Substitutions in a minibinder against GreA

A protein surface that mixes hydrocarbon with charge poses a double problem: a binder has to cover the nonpolar side chains while leaving nearby charged groups either water or a suitable partner. This site on transcription elongation factor GreA, from Myxococcia, is such a surface. None of the binders described here was made or assayed, so their structures and binding effects are all predictions.

Target sequence: MSEKFPMTPSGFTAMKAHLKRLKDVDRPANSRAIEIARGHGDLSENADYSAAKEEQGLIEAKIRELEAKSLMAEVIDPTKLSGTRVKFGATVTIEDTDGGDSLTYVIVGEHEADIKKGRISIGAPVARALIGKEVGETVTLPGVKGKREVEVTKVEWLDVPALDQAETTS

Starting design: QSEAGLSEEELERRRTKRIFQSLIREYSRLEAAGASQAALRAVEEKIYKQLFDKGGISIFKEAQAEQ

In silico complex, binder last:
Amino acid sequence: MSEKFPMTPSGFTAMKAHLKRLKDVDRPANSRAIEIARGHGDLSENADYSAAKEEQGLIEAKIRELEAKSLMAEVIDPTKLSGTRVKFGATVTIEDTDGGDSLTYVIVGEHEADIKKGRISIGAPVARALIGKEVGETVTLPGVKGKREVEVTKVEWLDVPALDQAETTS
Amino acid sequence: QSEAGLSEEELERRRTKRIFQSLIREYSRLEAAGASQAALRAVEEKIYKQLFDKGGISIFKEAQAEQ
Repeated sequence: MSEKFPMTPSGFTAMKAHLKRLKDVDRPANSRAIEIARGHGDLSENADYSAAKEEQGLIEAKIRELEAKSLMAEVIDPTKLSGTRVKFGATVTIEDTDGGDSLTYVIVGEHEADIKKGRISIGAPVARALIGKEVGETVTLPGVKGKREVEVTKVEWLDVPALDQAETTS
Repeated sequence: QSEAGLSEEELERRRTKRIFQSLIREYSRLEAAGASQAALRAVEEKIYKQLFDKGGISIFKEAQAEQ
């Protein structure tokens, strides 16, 4: 219960697709690369063999990671939530109390976070400071030169589309 | 070089924008390299802290637009 990993439905689907691709495509392709490297020369000093074995370790480690996360995932659909309080899956708009510029983030699971696309991990300090706040509340956030106040001006419950990284082949 | 005559506030603003640009580039390099989530999060935390200094939101938007 305390070890669960919250995810959006699209994030969970993407993680499962990534896991399936690792098992069905990457692992078999890597096994073939190892076999080919063995057939072409001395294994102990064969750069292709060494690289393929290193890749094998990375693939297997990622498979184990994603399997564990899949078992412990708690799927939370943002479109089935409501209200003005910040929770997992909320699309939150914050405003600088001094200058009126605003920034919008969606709070998502760690595996599906991407700061360039406005997706912050629920585990990040900024997300932890926002969780539980209501629209209209001032939130104290850490800055480089000290703590800073922003206002939560909007909370929305929108569909969170998948990041397409697991499906970008061919 | 062409920063002669700028106020202290404008010099600091430009410095902060360069910091954002550097952090955004580092995030992209780590992402392209398949770096761990821990490495990506460390860079994100630096961006968040810089973002929440005075005026940081507007400066970050400028830095993103120029990249």

The 67-residue binder had three helices. The first lay against target I115 and K116, the second ran from I115 across V126 and L141 to V144, and the third met target D101, S102 and L103. Each trial altered the best design so far, the incumbent, and was judged against it.

In trial 1, after R41L, the binder was predicted to bind more loosely. The arginine, in the second helix, had only grazed target E110 and S121. Losing a positive charge near a glutamate may have mattered, but the variant could not be placed reliably on the target, so the cause remained uncertain.

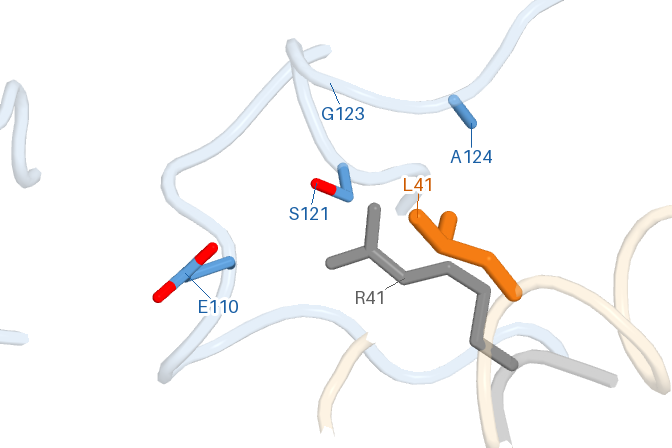
R41L near target E110 and S121, with the old side chain gray, the new one orange and target residues blue. Dashes in these pictures mark polar contacts in a single prediction; the text counts only contacts that most of the models share.

In trial 2, predicted affinity following E44L fell sharply. This second-helix glutamate had rested against target I115, which might seem a natural partner for leucine. The variant yielded no trustworthy bound structure, so contacts could not explain the loss. A nonpolar neighbor was evidently no guarantee that a nonpolar replacement would suit.

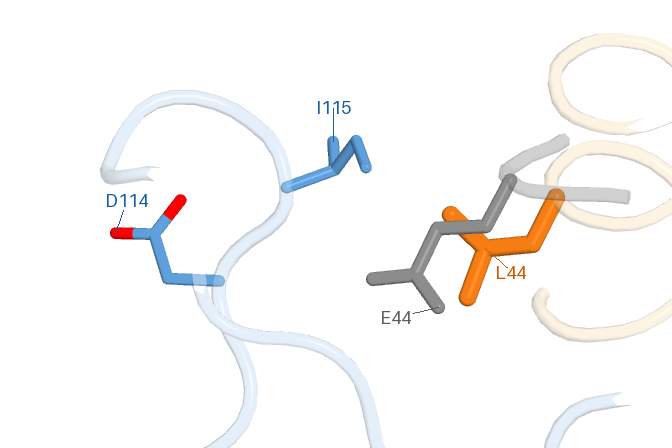
E44L beside target D114 and I115.

In trial 3, E31Q seemed to enhance predicted affinity, and the variant became the incumbent. The first-helix glutamate had formed a salt bridge with target K116 while sitting close to the negative D114. Glutamine hydrogen-bonded to both, and binder I24 and Y27 gained packing against K116 and D114, respectively. A neutral amide both donates and accepts hydrogen bonds, so it probably relieved the repulsion while still serving the lysine.

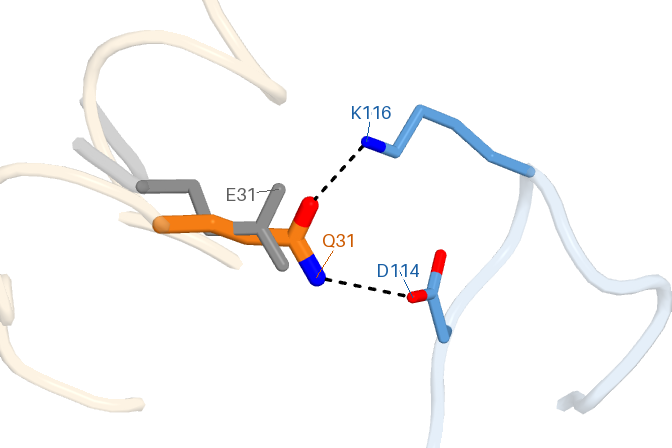
E31Q with target D114 and K116.

In trial 4, after Y48F and K54S, the binder was expected to bind as before, and neither was kept. In the second helix, phenylalanine preserved the tyrosine's packing against target Y105, I115, I120 and V126, suggesting that the hydroxyl was dispensable. Loop position 54 only brushed target R148 either way. Binder D53 lost its hydrogen bonds to the target backbone at V144 and K145, without evident net cost.

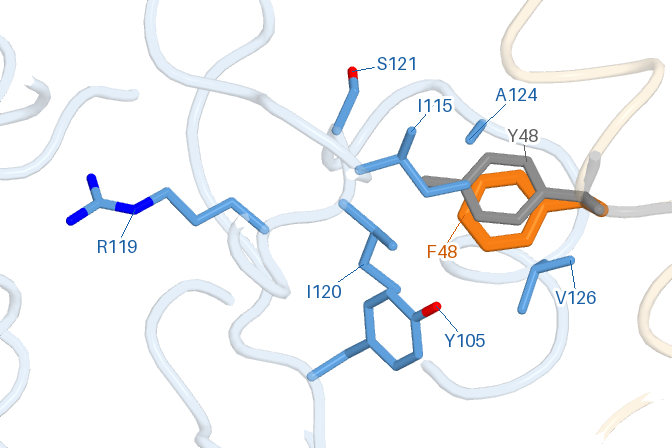
Y48F among target Y105, I115, I120 and V126.

In trial 5, computed affinity following F52E and D53T dropped far below the incumbent's. Binder F52, ending the second helix, had nestled among target I94, L141, R148 and V150, while D53 in the next loop hydrogen-bonded to the backbone of target V144 and K145. No reliable binding arrangement emerged for the variant. Burying a carboxylate in a largely nonpolar pocket would be costly, although the two substitutions could not be separated.

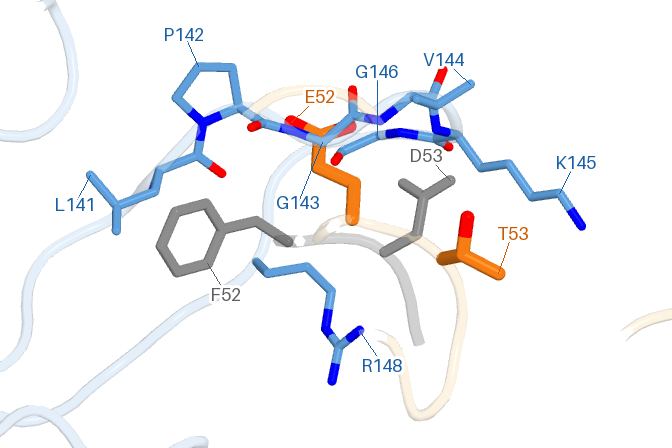
F52E and D53T, overlaid on the earlier design's pose, near target L141, V144, K145 and R148.

In trial 6, K49H seemed to leave predicted affinity intact and was not retained. Both residues at this second-helix position made a backbone-to-backbone hydrogen bond with target V144. Such a bond needs no particular side chain, which probably explained the tolerance. Binder R41 also gained a hydrogen bond to the backbone of target G123.

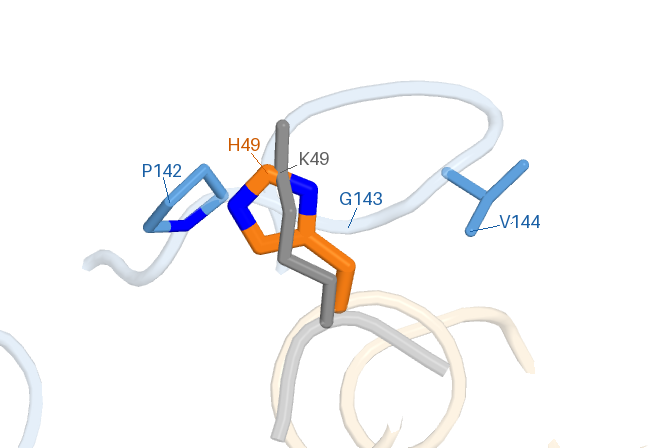
K49H beside target P142, G143 and V144.

In trial 7, after K61A, the binder was predicted to hold the target less tightly. The third-helix lysine had hydrogen-bonded to the backbone of target S102, whereas alanine made no lasting contact. Packing of binder I24 against target K116, and of binder F52 against target R148, also disappeared. The lysine's reach and donor group may have helped seat the helix.

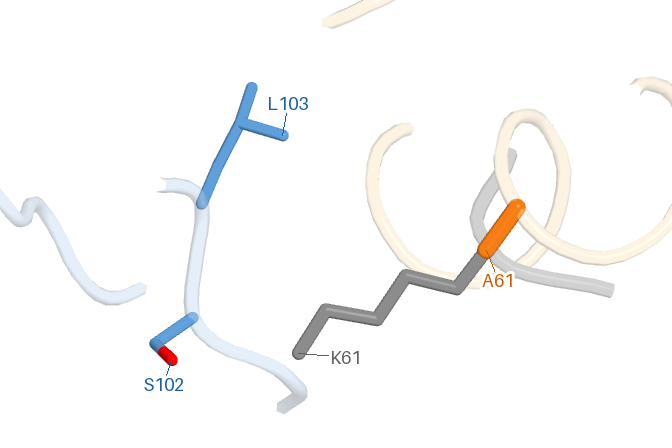
K61A near target S102 and L103.

In trial 8, modelled affinity following I47V was maintained, and the incumbent stayed. Both side chains leaned from the second helix onto target I115. Valine is one carbon smaller but similarly branched and nonpolar, and that carbon apparently contributed little.

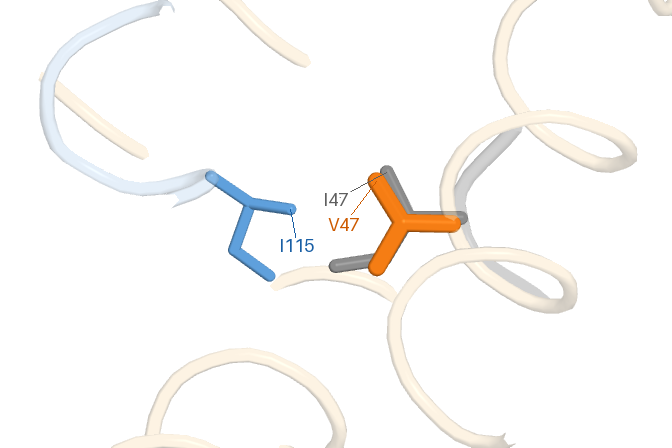
I47V next to target I115.

In trial 9, Y48W appeared to strengthen predicted binding and was carried forward. Tryptophan kept the tyrosine's contacts with target Y105, I115, I120 and V126 and also reached L103. Its larger ring system probably covered this hydrophobic patch more fully. Together with the tolerated phenylalanine, this suggested that ring surface mattered more than a hydroxyl.

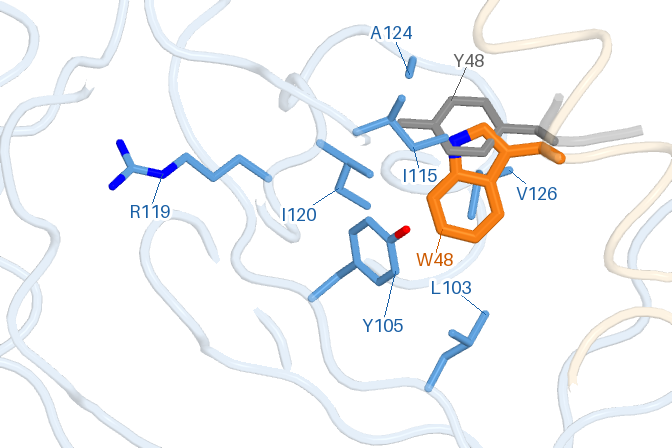
Y48W among target L103, Y105, I115, I120 and V126.

In trial 10, after Q64E, the binder was expected to bind more weakly. The third-helix glutamine had hydrogen-bonded to the backbone of target K116, but glutamate scarcely met that residue. Glutamate cannot donate to a backbone carbonyl as an amide can, which may explain the loss, and no salt bridge with the lysine formed in compensation.

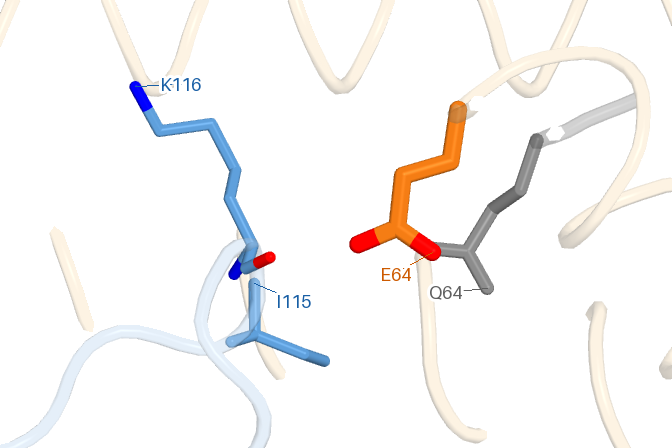
Q64E near target I115 and K116.

In trial 11, predicted affinity following Q37H stayed level with the incumbent's, so glutamine remained. Histidine, early in the second helix, kept the packing against target E110 and added packing and a hydrogen bond with H111. Polar contacts often just replace bonds to water, which could explain why these brought no clear benefit.

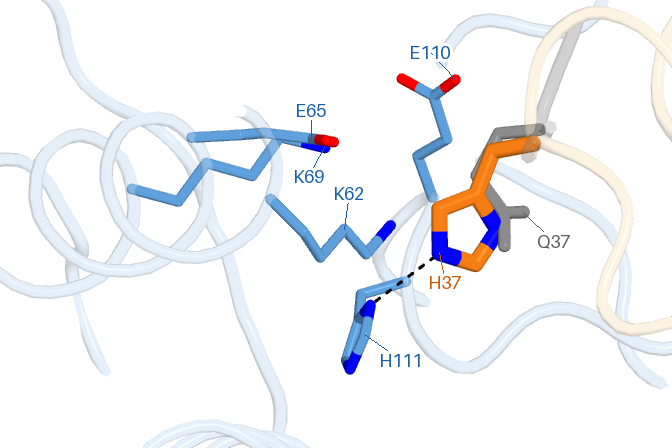
Q37H with target E110 and H111.

In trial 12, E45R seemed to leave computed affinity unchanged and was not adopted. The second-helix glutamate had lain against target P125, whereas arginine found no stable partner. Since both charge reversal and contact loss were tolerated, this position probably contributed little.

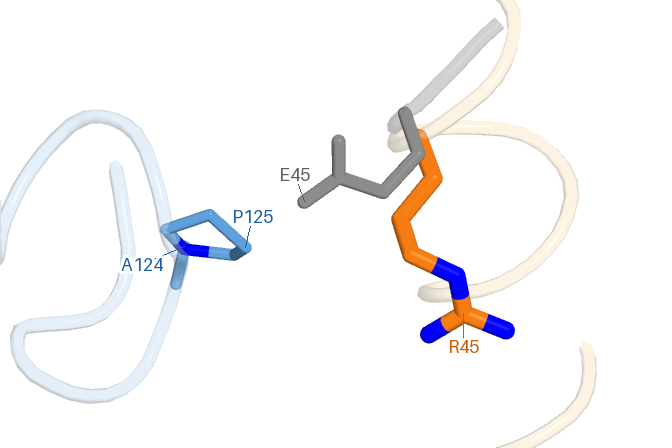
E45R near target A124 and P125.

In trial 13, after Q64L, the binder was predicted to bind tighter, giving a new incumbent. Leucine exchanged the hydrogen bond to the backbone of target K116 for packing against that residue, and binder K49 gained contact with target G143. Lysine carries a long hydrocarbon stem beneath its charge, which can suit a nonpolar partner. Unlike glutamate, leucine apparently more than repaid the lost bond.

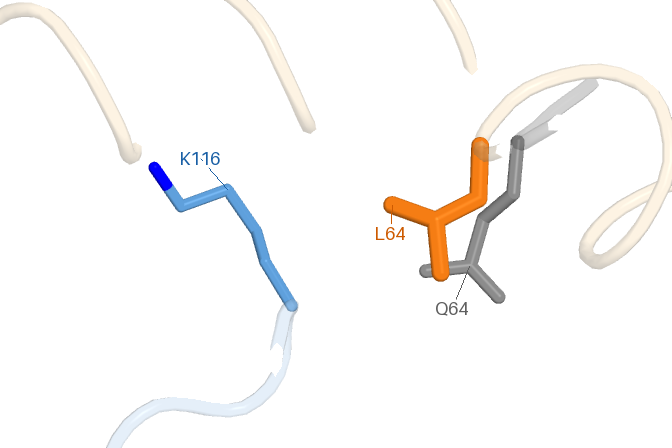
Q64L beside target K116.

In trial 14, modelled affinity following E44Y decreased. Tyrosine kept the contact with target I115 and added A124, while binder Q37 gained packing against target H111. These additions did not explain the decline. As leucine had also fared poorly here, the glutamate's charge or hydration may have been useful.

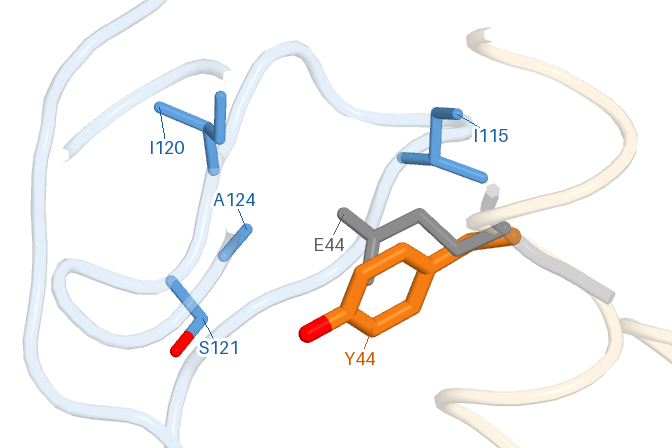
E44Y among target I115, I120, S121 and A124.

In trial 15, R41H with E44D seemed to diminish predicted affinity. In this incumbent, binder R41 formed a salt bridge with target E110, which histidine replaced with a hydrogen bond. Aspartate, shorter than glutamate, gave up the packing against target I115 and merely skimmed it and A124. Either weakened interaction could have been responsible.

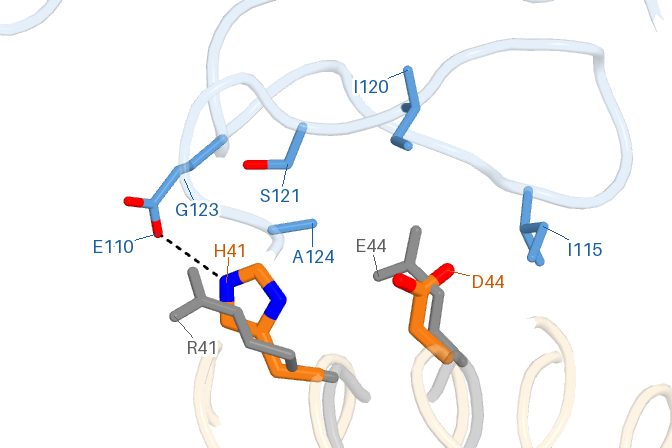
R41H and E44D near target E110, I115 and A124.

In trial 16, after F52Y, the binder was expected to bind more loosely. Tyrosine still touched target V126, L141 and R148 but lost I94 and V150, suggesting that the nonpolar pocket accommodated its hydroxyl poorly. Binder K49 also lost its packing against target G143. A new hydrogen bond from binder R41 to target G123 and a salt bridge from binder K61 to target D101 did not make up the difference.

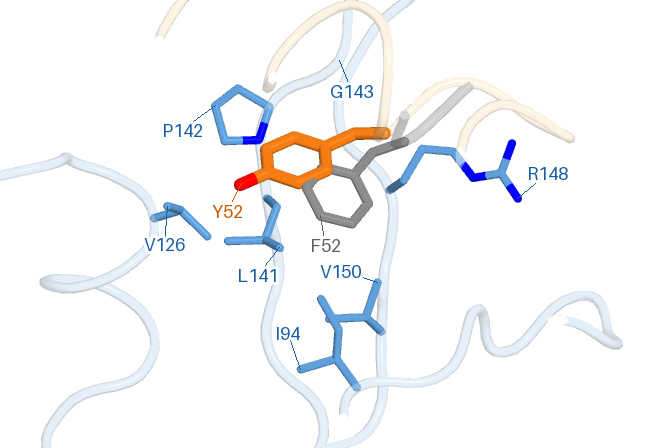
F52Y among target I94, V126, L141, R148 and V150.

In trial 17, computed affinity following L51M and G55N increased, and both joined the incumbent. Methionine in the second helix lay against target L103, as leucine had, and loop position 55 made no persistent target contact in either form. The contacts therefore left the gain unexplained. Flexible methionine may have fitted better, or asparagine may have suited the loop, but neither was tried alone.

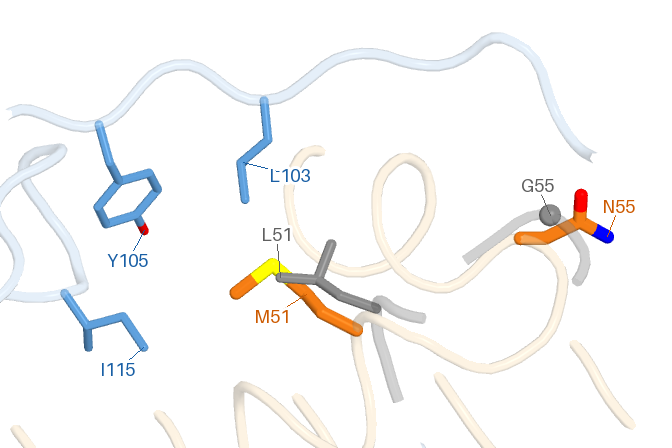
L51M and G55N with target L103, Y105 and I115.

In trial 18, F60M with L64I appeared to reduce predicted affinity greatly. In the third helix, phenylalanine had lightly touched target Y105 and I115, and methionine was similarly marginal against L103 and Y105. Isoleucine only grazed target I115 and K116, losing leucine's packing. Binder D53 lost its hydrogen bond to target V144, though binder Q50 gained contact there. Altered branching at 64 or loss of the ring at 60 may have unsettled the helix.

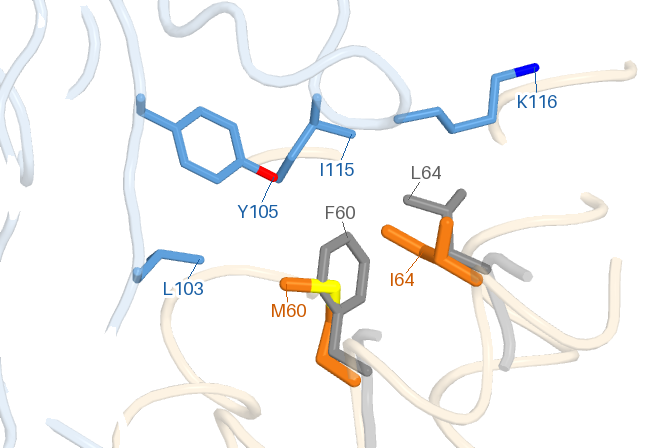
F60M and L64I near target L103, Y105, I115 and K116.

The best design overall came from trial 17 and carried E31Q, Y48W, L51M, G55N and Q64L. It was predicted to bind far better than the start, with a confidently modelled interface.

Final design: QSEAGLSEEELERRRTKRIFQSLIREYSRLQAAGASQAALRAVEEKIWKQMFDKNGISIFKEALAEQ

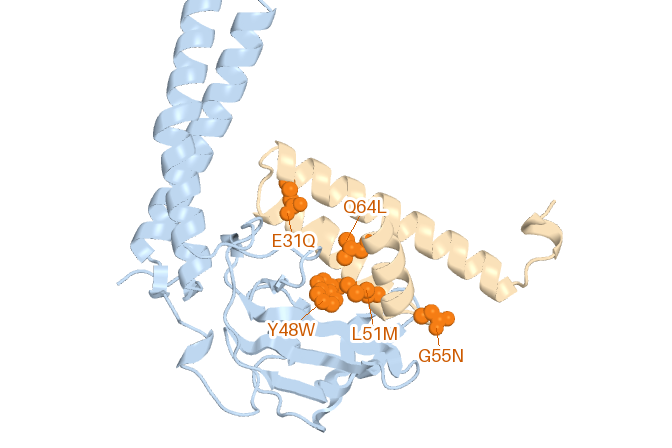
The whole final complex, with the target pale blue, the binder pale orange and side chains that differ from the start as orange spheres.

The predictions favored a binder with an aromatic center: tryptophan at 48 across target L103, Y105, I115, I120 and V126, and phenylalanine at 52 against target I94, L141 and V150. Around target D114 and K116, they favored a neutral amide at binder position 31 and leucine at 64. Methionine at 51 and asparagine at 55 were supported only as a pair.

They also favored keeping binder R41, E44 and K61, the last for its apparent hold on the target backbone. Binder D53 and F60 were changed only in unfavorable pairs, so retaining them was the cautious reading, while positions 37, 45, 47 and 49 tolerated the replacements tried. The changes to avoid, by these predictions, were added polarity at 52, negative charge at 31 or 64, trimming 61 to alanine, and hydrophobic replacements at 41 or 44.